A leucine in a loop of the Neisseria factor H binding protein domain stands out as the only large hydrophobic side chain in a site made mostly of charged and polar residues. The binder modelled against this site is an antibody Fv. All structures and binding effects described here come from computation, and none has been measured in a laboratory.

Target: MATDEDKLPKAGSFQYEGRAFGGNGVLSKESLDNHNGVFRYTIDFDLRKGSGSIEGMEQYGKIKLEEAAIERIPYGENGSSLGLKDRVSYFGVNEGVATSEKDNEIKKYHLGIFGEAANEVAGAVSQEHKYQAVIGFGGEKK

Starting design: VH: QVQLVQSGAELKKPGSSVKVSCKASGYTFTDDAMNWVKQAPGQGLEWIGRINPENGITHYNQDFKDKATLTVDKSTNTAYMELSSLRSEDTAVYYCARSSVIAIFDWGQGTLVTVSS VL: DIQMTQSPSTLSASVGDRVTITCKASENIDDQLSWYQQKPGKAPKLLIYGADTLRTGVPSRFSGSGSGTDFTLTISSLQPDDFATYYCGQIYGFPWTFGQGTKVEVK

Predicted complex (target, then binder):
């Protein structure tokens, strides 16, 4: 469940950690860490902003999830990609800048905040000129 | 271009108070936090606290919660730090510093506060 | 509180030397570590943030590495302008804290 406004922390900085994965998620022992990434994200509720990174996806190198505002986001394409139902707004990042060490087509990310106490975040990274996300990610509060 | 311009040096007696100002320009004042940092003579850096200029929310280092009070004036893009009940160990250079969620980016020139009998 | 410990406290070096400064955090801080340069009578200046990201305008001879608890600032070829005191600082948890500083001085 997307976190309701009155359940968002009023202040404080929180770190989230989890995994990132690509579209062709064929896993083997040798390629597990090379095809799946580590996602980290910080949300500063004093400032209502977040930033993070994805590392360990060999084809992308380090991906920076650049600083972006945490806002109320009406339901739309990004809400659907997060599995939200029609007309449900959520708090998160609608269009943050994403950059990749190795793939200059990486362009943007979106992120939603979930749980009773902003326990989880989830989102996706998209390339320039593509409508579908190329990387999905999710994390839990540390 | 970001500039943080602080008020001038202060010579104060023990027991008094002082209010240091920090005028910001070159960015949207309410977008980033304003921090204050103490550097005693010949010593390192000690974070005092920060304030969000948009809503006044503060976060203090516990060591300074009874010493420092942080405020802002959004109409003049100015942050203030008031130090109360001054003692000789409060003698230091005090910096204001702008931060985002990822770093402390810009620092004022510093304000020397000297507390002497 | 997260304690930041720098090594060495003082380092004597010559122009052209490769200089390495380390910073150890008392607990995991992910990559939320910055490096600052301070010259006498001047404010600190941000060099590197996110452990390894060079601030725009900082010379490429500066680099940072590390994650978790162990971090390194490297100056590949020391220049006269680089004699200064260097601080690491973390923004992972409140209170934000700095290392005690490393003074790089003329040999």
């Amino acid at each position: 469940m997307a976190t309701d406004e009155d359940k968002l922390p009023k202040a404080g900085s929180f770190q989230y950690e989890g995994r990132a994965f690509g579209g062709n998620g064929v896993l083997s022992k040798e390629s597990l860490d090379n095809h799946n990434g580590v996602f980290r994200y910080t949300i500063d509720f004093d400032l209502r902003k977040g930033s993070g990174s994805i590392e360990g996806m060999e084809q992308y190198g380090k991906i920076k999830l650049e600083e972006a505002a945490i806002e109320r986001i009406p339901y739309g394409e990004n809400g659907s990609s997060l599995g939200l139902k029609d007309r449900v707004s959520y708090f998160g990042v609608n269009e943050g800048v994403a950059t990749s060490e190795k793939d200059n087509e990486i362009k943007k990310y979106h992120l939603g905040i979930f749980g009773e106490a902003a326990n989880e975040v989830a989102g996706a990274v998209s390339q320039e000129h593509k409508y579908q996300a190329v990387i999905g990610f999710g994390g839990e509060k540390k | 271009q970001v500039q943080l311009v602080q008020s001038g040096a202060e010579l104060k007696k023990p027991g008094s108070s002082v209010k240091v100002s920090c005028k910001a320009s070159g960015y949207t004042f309410t977008d980033d936090a304003m921090n204050w940092v103490k550097q005693a003579p010949g010593q390192g850096l000690e974070w005092i606290g920060r304030i969000n200029p948009e809503n006044g929310i503060t976060h203090y280092n516990q060591d300074f919660k009874d010493k420092a009070t942080l405020t802002v004036d959004k109409s003049t893009n100015t942050a203030y730090m008031e130090l109360s009940s001054l003692r000789s160990e409060d003698t230091a250079v005090y910096y204001c510093a702008r931060s985002s969620v990822i770093a402390i980016f810009d620092w004022g020139q510093g304000t020397l506060v000297t507390v002497s009998s | 509180d997260i304690q930041m410990t720098q090594s060495p406290s003082t380092l004597s070096a010559s122009v052209g030397d490769r200089v390495t400064i380390t910073c150890k955090a008392s607990e995991n801080i992910d990559d939320q570590l910055s490096w600052y340069q301070q010259k006498p009578g001047k404010a600190p200046k941000l060099l590197i943030y996110g452990a390894d990201t060079l601030r725009t305008g900082v010379p490429s001879r500066f680099s940072g590495s590390g994650s978790g608890t162990d971090f390194t600032l490297t100056i590949s070829s020391l220049q006269p302008d680089d004699f200064a005191t260097y601080y690491c600082g973390q923004i992972y948890g409140f209170p934000w804290t700095f290392g005690q500083g490393t003074k790089v001085e003329v040999k």

Numbering runs sequentially along each chain. In the starting model, heavy A33 and N52 rest on that leucine, target L47, while the heavy CDR loops also reach target D44, D46, K49 and E67. The light chain covers target Q15, R40, T42, K62, K64 and K142. Each mutant is built on the running best and compared with it.

The first mutant is heavy D32K with light Y92S/F94Y. Heavy D32 forms a salt bridge with target K49 and lies near the like-charged E67. Light Y92 packs on target Q15 and hydrogen bonds to its backbone and to K142, while light F94 only grazes target S13 and D46. The predicted effect is strongly negative, and no reliable binding pose emerges. A lysine facing K49 and the loss of the tyrosine ring are both plausible causes, but this mutant cannot separate them.

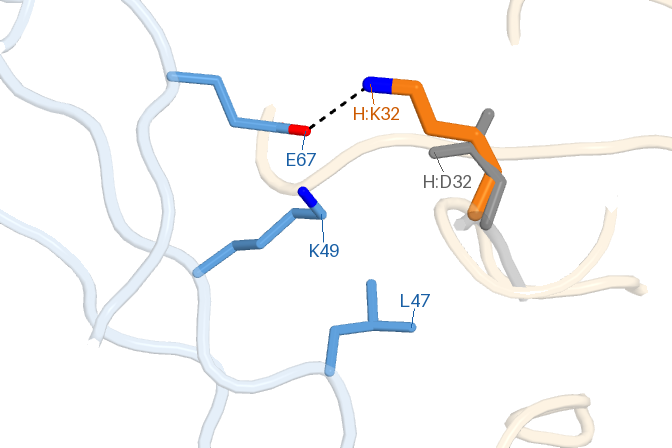
Heavy D32K near target L47, K49 and E67, with the old side chain in gray, the new one in orange and target residues in blue. The close-ups each come from a single predicted structure, whose polar contacts are dashed; the text counts only contacts that most of the models share.

Heavy I102R replaces a CDR-H3 isoleucine that makes only slight contact with target S51 and E67. The predicted effect is neutral, and the starting design stays. The arginine forms a salt bridge with target E66, and heavy H59 gains a hydrogen bond to target D46. The new charge pair may only repay the cost of desolvating and ordering a long side chain.

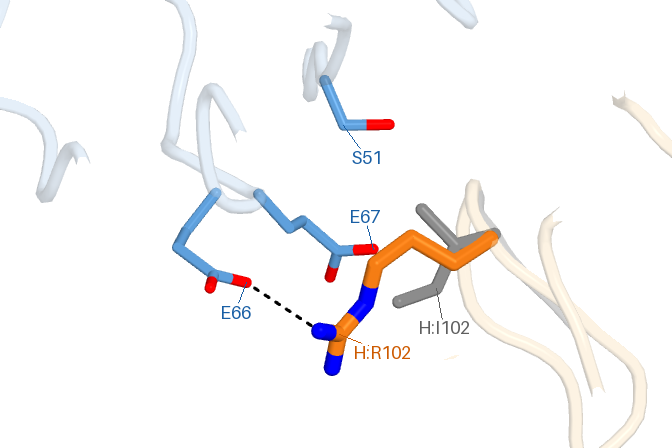
Heavy I102R with target S51, E66 and E67.

Light W96Y alters a CDR-L3 residue with no persistent target contact. Here the predicted effect is positive, and the mutant becomes the running best. The tyrosine does not engage the target either, although heavy I102 now packs on target S51 and heavy R50 stops packing on target D46 while keeping its salt bridges. The contacts offer no clear explanation; the smaller ring may let neighboring loops settle differently.

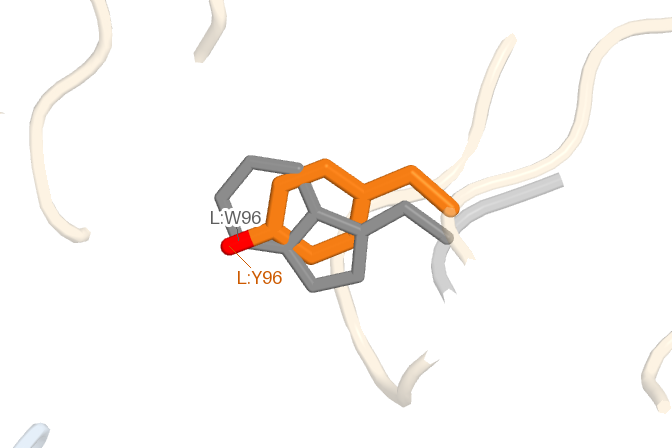
Light W96Y, with no target residue close enough to be drawn.

Heavy F105Y adds a hydroxyl to a CDR-H3 ring that likewise has no stable contact with the target. The predicted effect is negligible, so the substitution is not kept. The tyrosine finds no target partner, which is consistent with the lack of change.

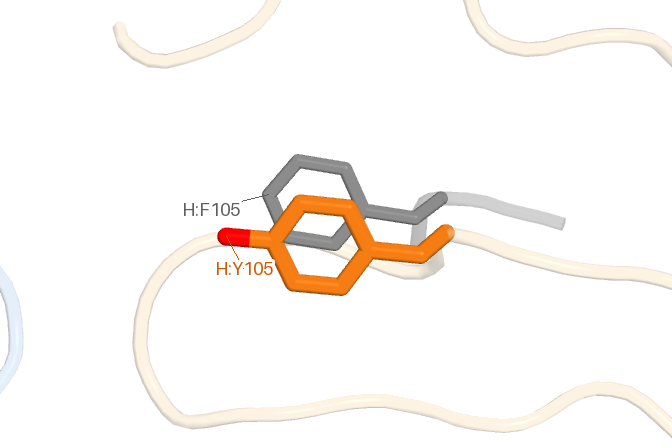
Heavy F105Y, with no target residue within drawing range.

Heavy D32N is combined with light N28D/D31G. Heavy D32 pairs with target K49, and light N28 brushes target K142. Light D31 hydrogen bonds to target S53 and forms a salt bridge with K62, close to the acidic E55. Together the substitutions have a large negative predicted effect, leaving no dependable pose. Removing a lysine-binding carboxylate from each chain at once is a likely cause, though the share of each substitution is unknown.

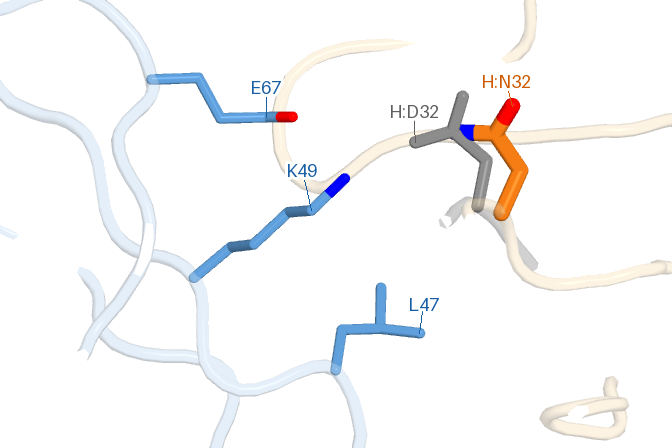
Heavy D32N with target L47, K49 and E67.

Another mutant joins heavy D31E/R50W to light N28T. Heavy D31 has a backbone hydrogen bond with target K49, heavy R50 forms salt bridges with target D44 and D46, and light N28 lies at the edge of target K142. The predicted effect is sharply negative, and the Fv cannot be placed with confidence. Suspicion falls mainly on R50W, since a bulky, neutral tryptophan cannot compensate the aspartates, but the other substitutions may contribute.

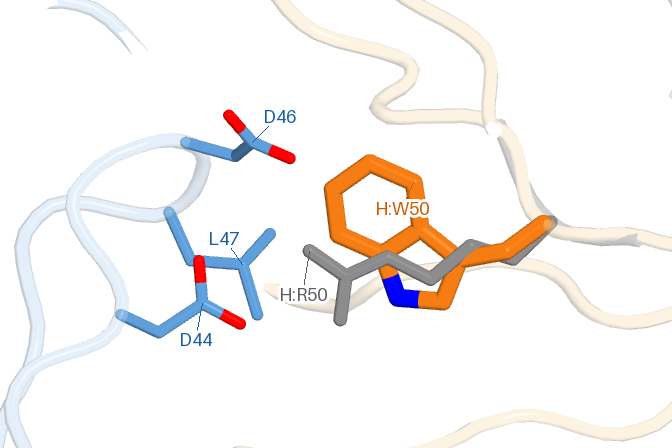
Heavy R50W overlaid on the earlier design's pose, with target D44, D46 and L47.

Light D30G removes a side chain that packs on target R40 and forms salt bridges with R40 and K142, despite sitting near the acidic E17. The predicted effect is negative. Glycine retains only a faint contact with R40; elsewhere, heavy I57 gains packing on target A11 and heavy I102 loses it on S51. The attraction to the basic residues apparently outweighs any repulsion from E17, and glycine may also loosen the loop.

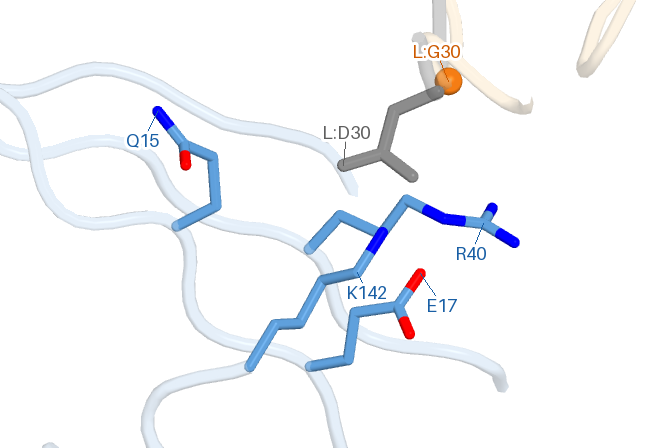
Light D30G with target Q15, E17, R40 and K142.

Heavy D31R/F105Y is paired with light I91L. Of the original residues, only heavy D31 holds a steady target contact, its backbone hydrogen bond with K49. The combination has a positive predicted effect and becomes the running best, carrying light W96Y with it. Heavy R31 preserves the backbone bond, and the other new residues make no lasting target contact. Heavy S100 gains a hydrogen bond to target K49, while heavy V101 loses packing on target D44 and heavy I102 on S51 and E67. F105Y was neutral alone, which points toward D31R, I91L or an interplay among the substitutions, without establishing any of them as the cause.

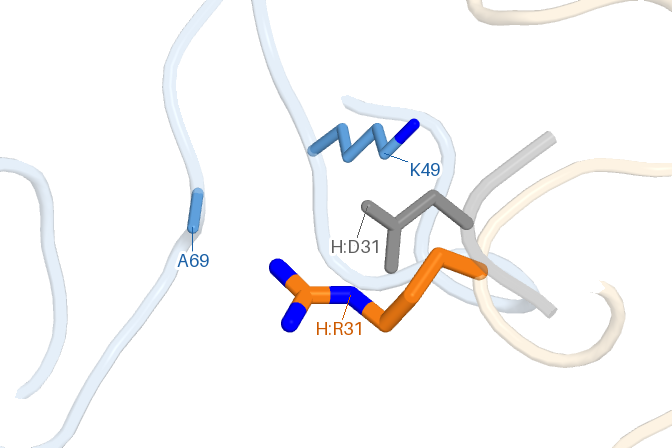
Heavy D31R with target K49 and A69.

Heavy R50I changes only the arginine that bridges target D44 and D46. Its predicted effect is severely negative, and no credible pose remains. Isoleucine offers neither charge nor hydrogen bond donors, so the aspartates would probably be covered without a partner. This isolated substitution supports the view that losing the arginine also drove the result of the R50W mutant.

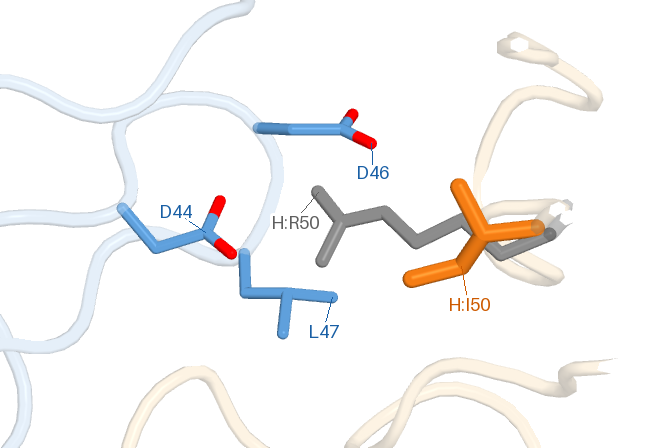
Heavy R50I overlaid on the earlier design's pose, with target D44, D46 and L47.

Heavy I57V shortens a CDR-H2 residue in marginal contact with target K10 and D46. The predicted effect is essentially nil, and the running best stands. Valine packs on target D46, and heavy R50 gains packing on target L47, but these adjustments seem too minor to matter.

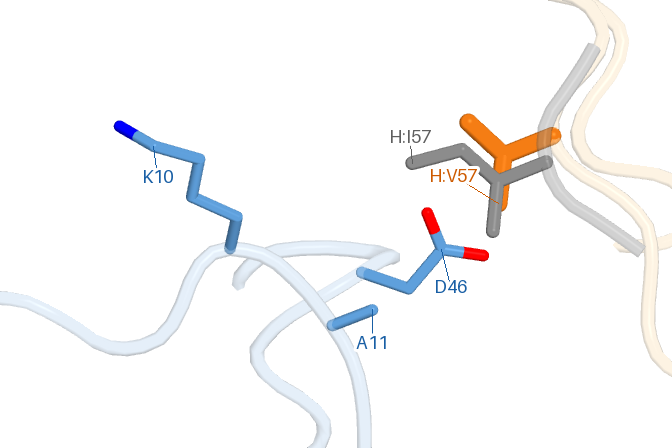
Heavy I57V with target K10, A11 and D46.

At the same position, heavy I57L moves the branch point of the side chain that skims target K10 and D46. The predicted effect is again neutral, and isoleucine is retained. Leucine also packs on D46. With isoleucine, valine and leucine performing alike, this position appears to be a tolerant rim of the interface.

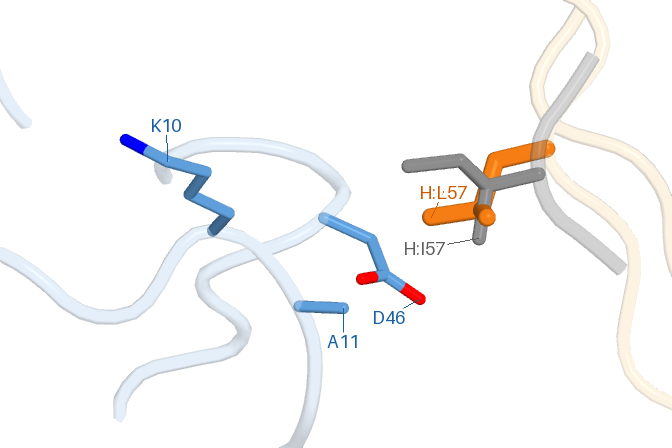
Heavy I57L with target K10, A11 and D46.

Heavy A33L enlarges the CDR-H1 residue that packs on target L47. A large negative effect is predicted, with no well-defined pose. Although leucine suits a hydrophobic partner chemically, the alanine probably already fills the available space, and extra bulk would push the surrounding polar contacts apart.

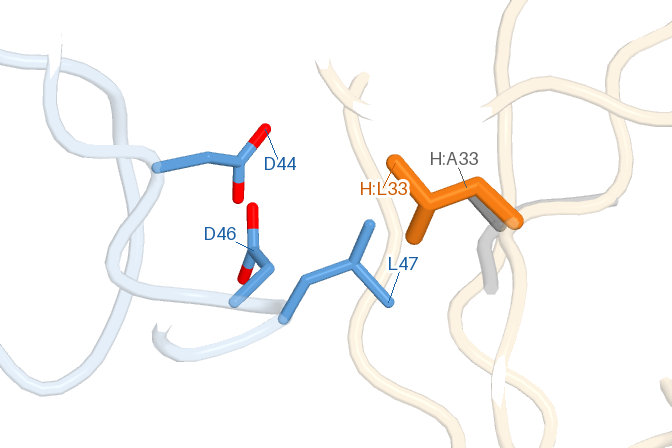
Heavy A33L with target D44, D46 and L47.

Heavy D32V tests the salt bridge with target K49 in isolation. The predicted effect is negative, though a pose survives. Valine makes only glancing contact with K49, heavy S100 loses its hydrogen bonds to target K49 and E67, and heavy V101 loses packing on target G50. Added packing of heavy R50 on target L47 and light D52 on target K62 does not compensate. The aspartate seems to organize a polar network extending into CDR-H3, a reading that also fits the mutants containing D32K and D32N.

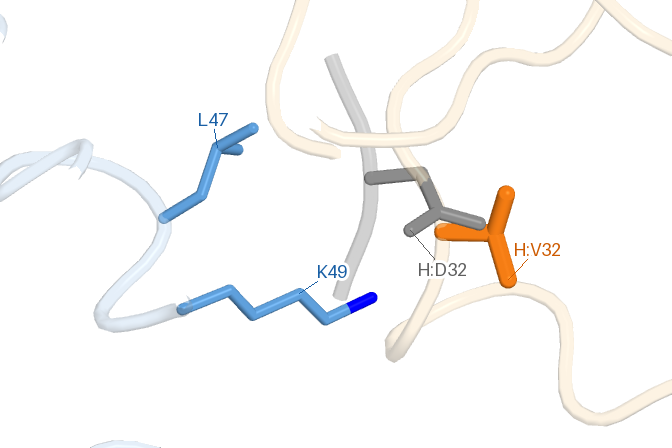
Heavy D32V with target L47 and K49.

Heavy S100I is made together with light G50S/Y92E. Heavy S100 hydrogen bonds to target K49 and E67, light G50 has a backbone hydrogen bond with target K62, and light Y92 engages target Q15 and K142. For this set the predicted effect is strongly negative. Heavy I100 and light S50 keep only weak contact with E67 and K62, respectively, and light E92 packs on Q15 without the tyrosine's hydrogen bonds. Light D30 also loses its hold on target R40, and heavy V101 its packing on target G50. The cumulative loss of polar contacts probably explains the result, but no single substitution can be blamed.

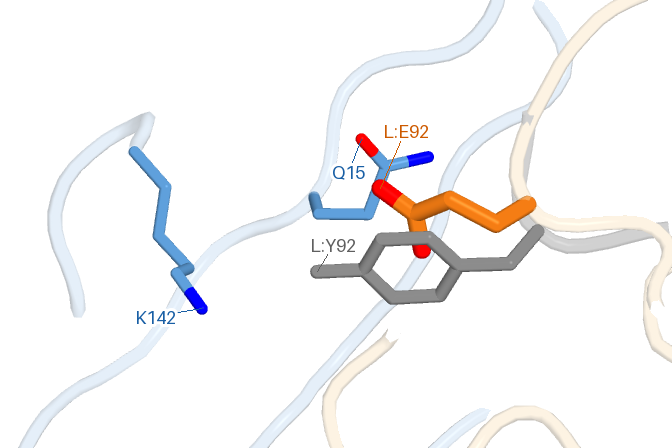
Light Y92E with target Q15 and K142.

Light G50A adds a methyl group to the CDR-L2 glycine, which has a backbone hydrogen bond with target K62. No appreciable predicted effect follows, and glycine stays. The bond persists with alanine, suggesting that there is room for a methyl but little for it to gain.

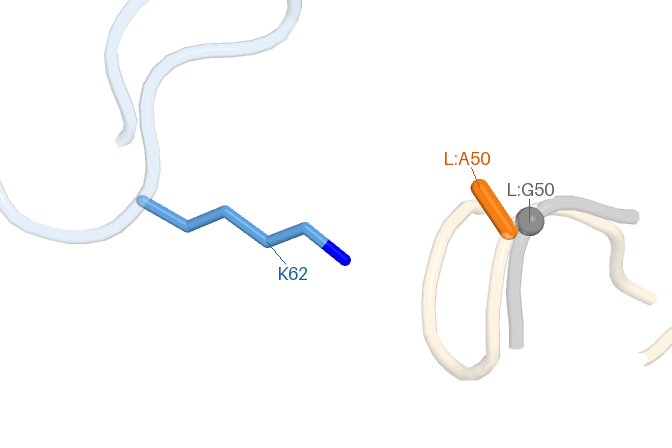
Light G50A with target K62.

Heavy S99R is combined with light G50R/Y92D. Heavy S99 lightly contacts target L47, light G50 bonds to target K62, and light Y92 lies on target Q15, hydrogen bonding to its backbone and to K142. The predicted effect is heavily negative, with no trustworthy pose. Arginines may crowd positions that held very small residues, and aspartate cannot reproduce the tyrosine's ring. Every mutant lacking light Y92 fares badly, but each also carries other substitutions.

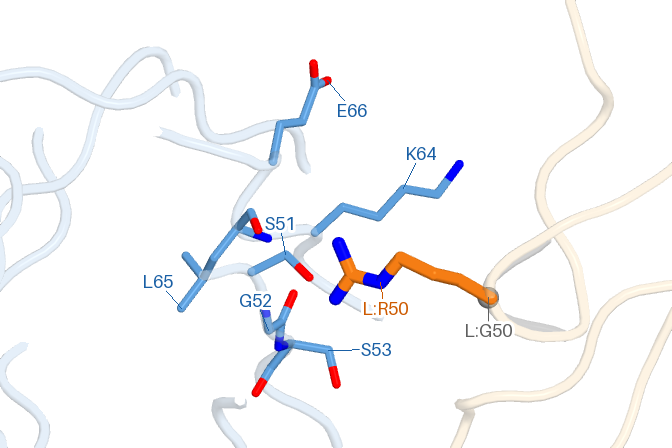
Light G50R overlaid on the earlier design's pose, with target S51, G52, S53, K64, L65 and E66.

Light D31K reverses the charge of a residue that hydrogen bonds to target S53 and pairs with K62 while lying near E55. The predicted effect is negative, and the running best is unchanged. The lysine forms a salt bridge with E55 but now sits near the like-charged K62. Light Q32 gains packing on target T42, whereas the light D30 salt bridge with target R40 and the hydrogen bonds from light G50 to target K62 and light T53 to target K64 disappear. Switching partners appears to unsettle the surrounding light chain contacts.

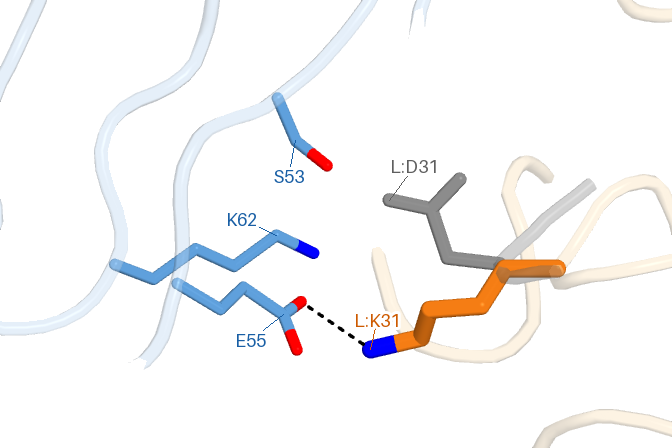
Light D31K with target S53, E55 and K62.

The best design overall carries heavy D31R/F105Y and light I91L/W96Y. It is predicted to be much better than the starting design, with moderate confidence in the modelled interface.

Final design: VH: QVQLVQSGAELKKPGSSVKVSCKASGYTFTRDAMNWVKQAPGQGLEWIGRINPENGITHYNQDFKDKATLTVDKSTNTAYMELSSLRSEDTAVYYCARSSVIAIYDWGQGTLVTVSS VL: DIQMTQSPSTLSASVGDRVTITCKASENIDDQLSWYQQKPGKAPKLLIYGADTLRTGVPSRFSGSGSGTDFTLTISSLQPDDFATYYCGQLYGFPYTFGQGTKVEVK

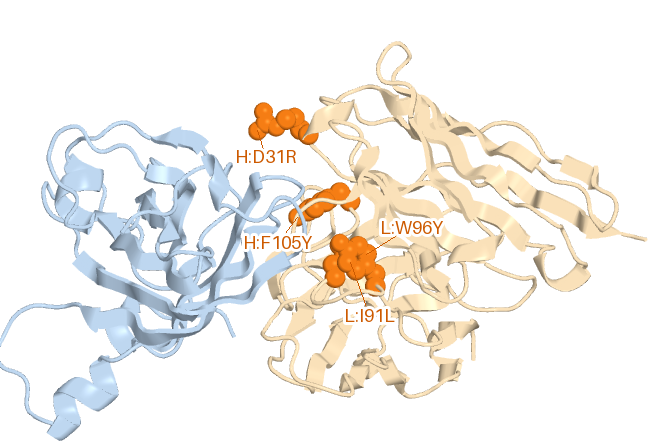
The final complex, with the target in pale blue, the binder in pale orange and side chains that differ from the start as orange spheres.

Against this target, the predictions favor matched charges around a tight hydrophobic contact. The most sensitive positions tested singly are heavy 50, where arginine meets target D44 and D46, and heavy 33, where a small alanine fits against target L47. Aspartates are favored at heavy 32 for target K49, at light 30 for target R40 and K142, and at light 31 for target K62. Heavy S100, hydrogen bonding to target K49 and E67, and light Y92, lying on target Q15, also appear worth keeping, although they were changed only in combination. Heavy N52 and V101 and light Q32, D52 and T53 contribute modelled contacts but remain untested.

The predictions argue against neutralizing or reversing the paired charges, even where a like charge lies nearby, and against adding bulk beside target L47. Heavy 57 accepts several aliphatic residues, light 50 accepts alanine, and an extra salt bridge from heavy 102 brings no computed gain. The predicted improvements come from substitutions that leave the central pairings intact, at positions that meet the target only through the backbone or have no steady contact with it.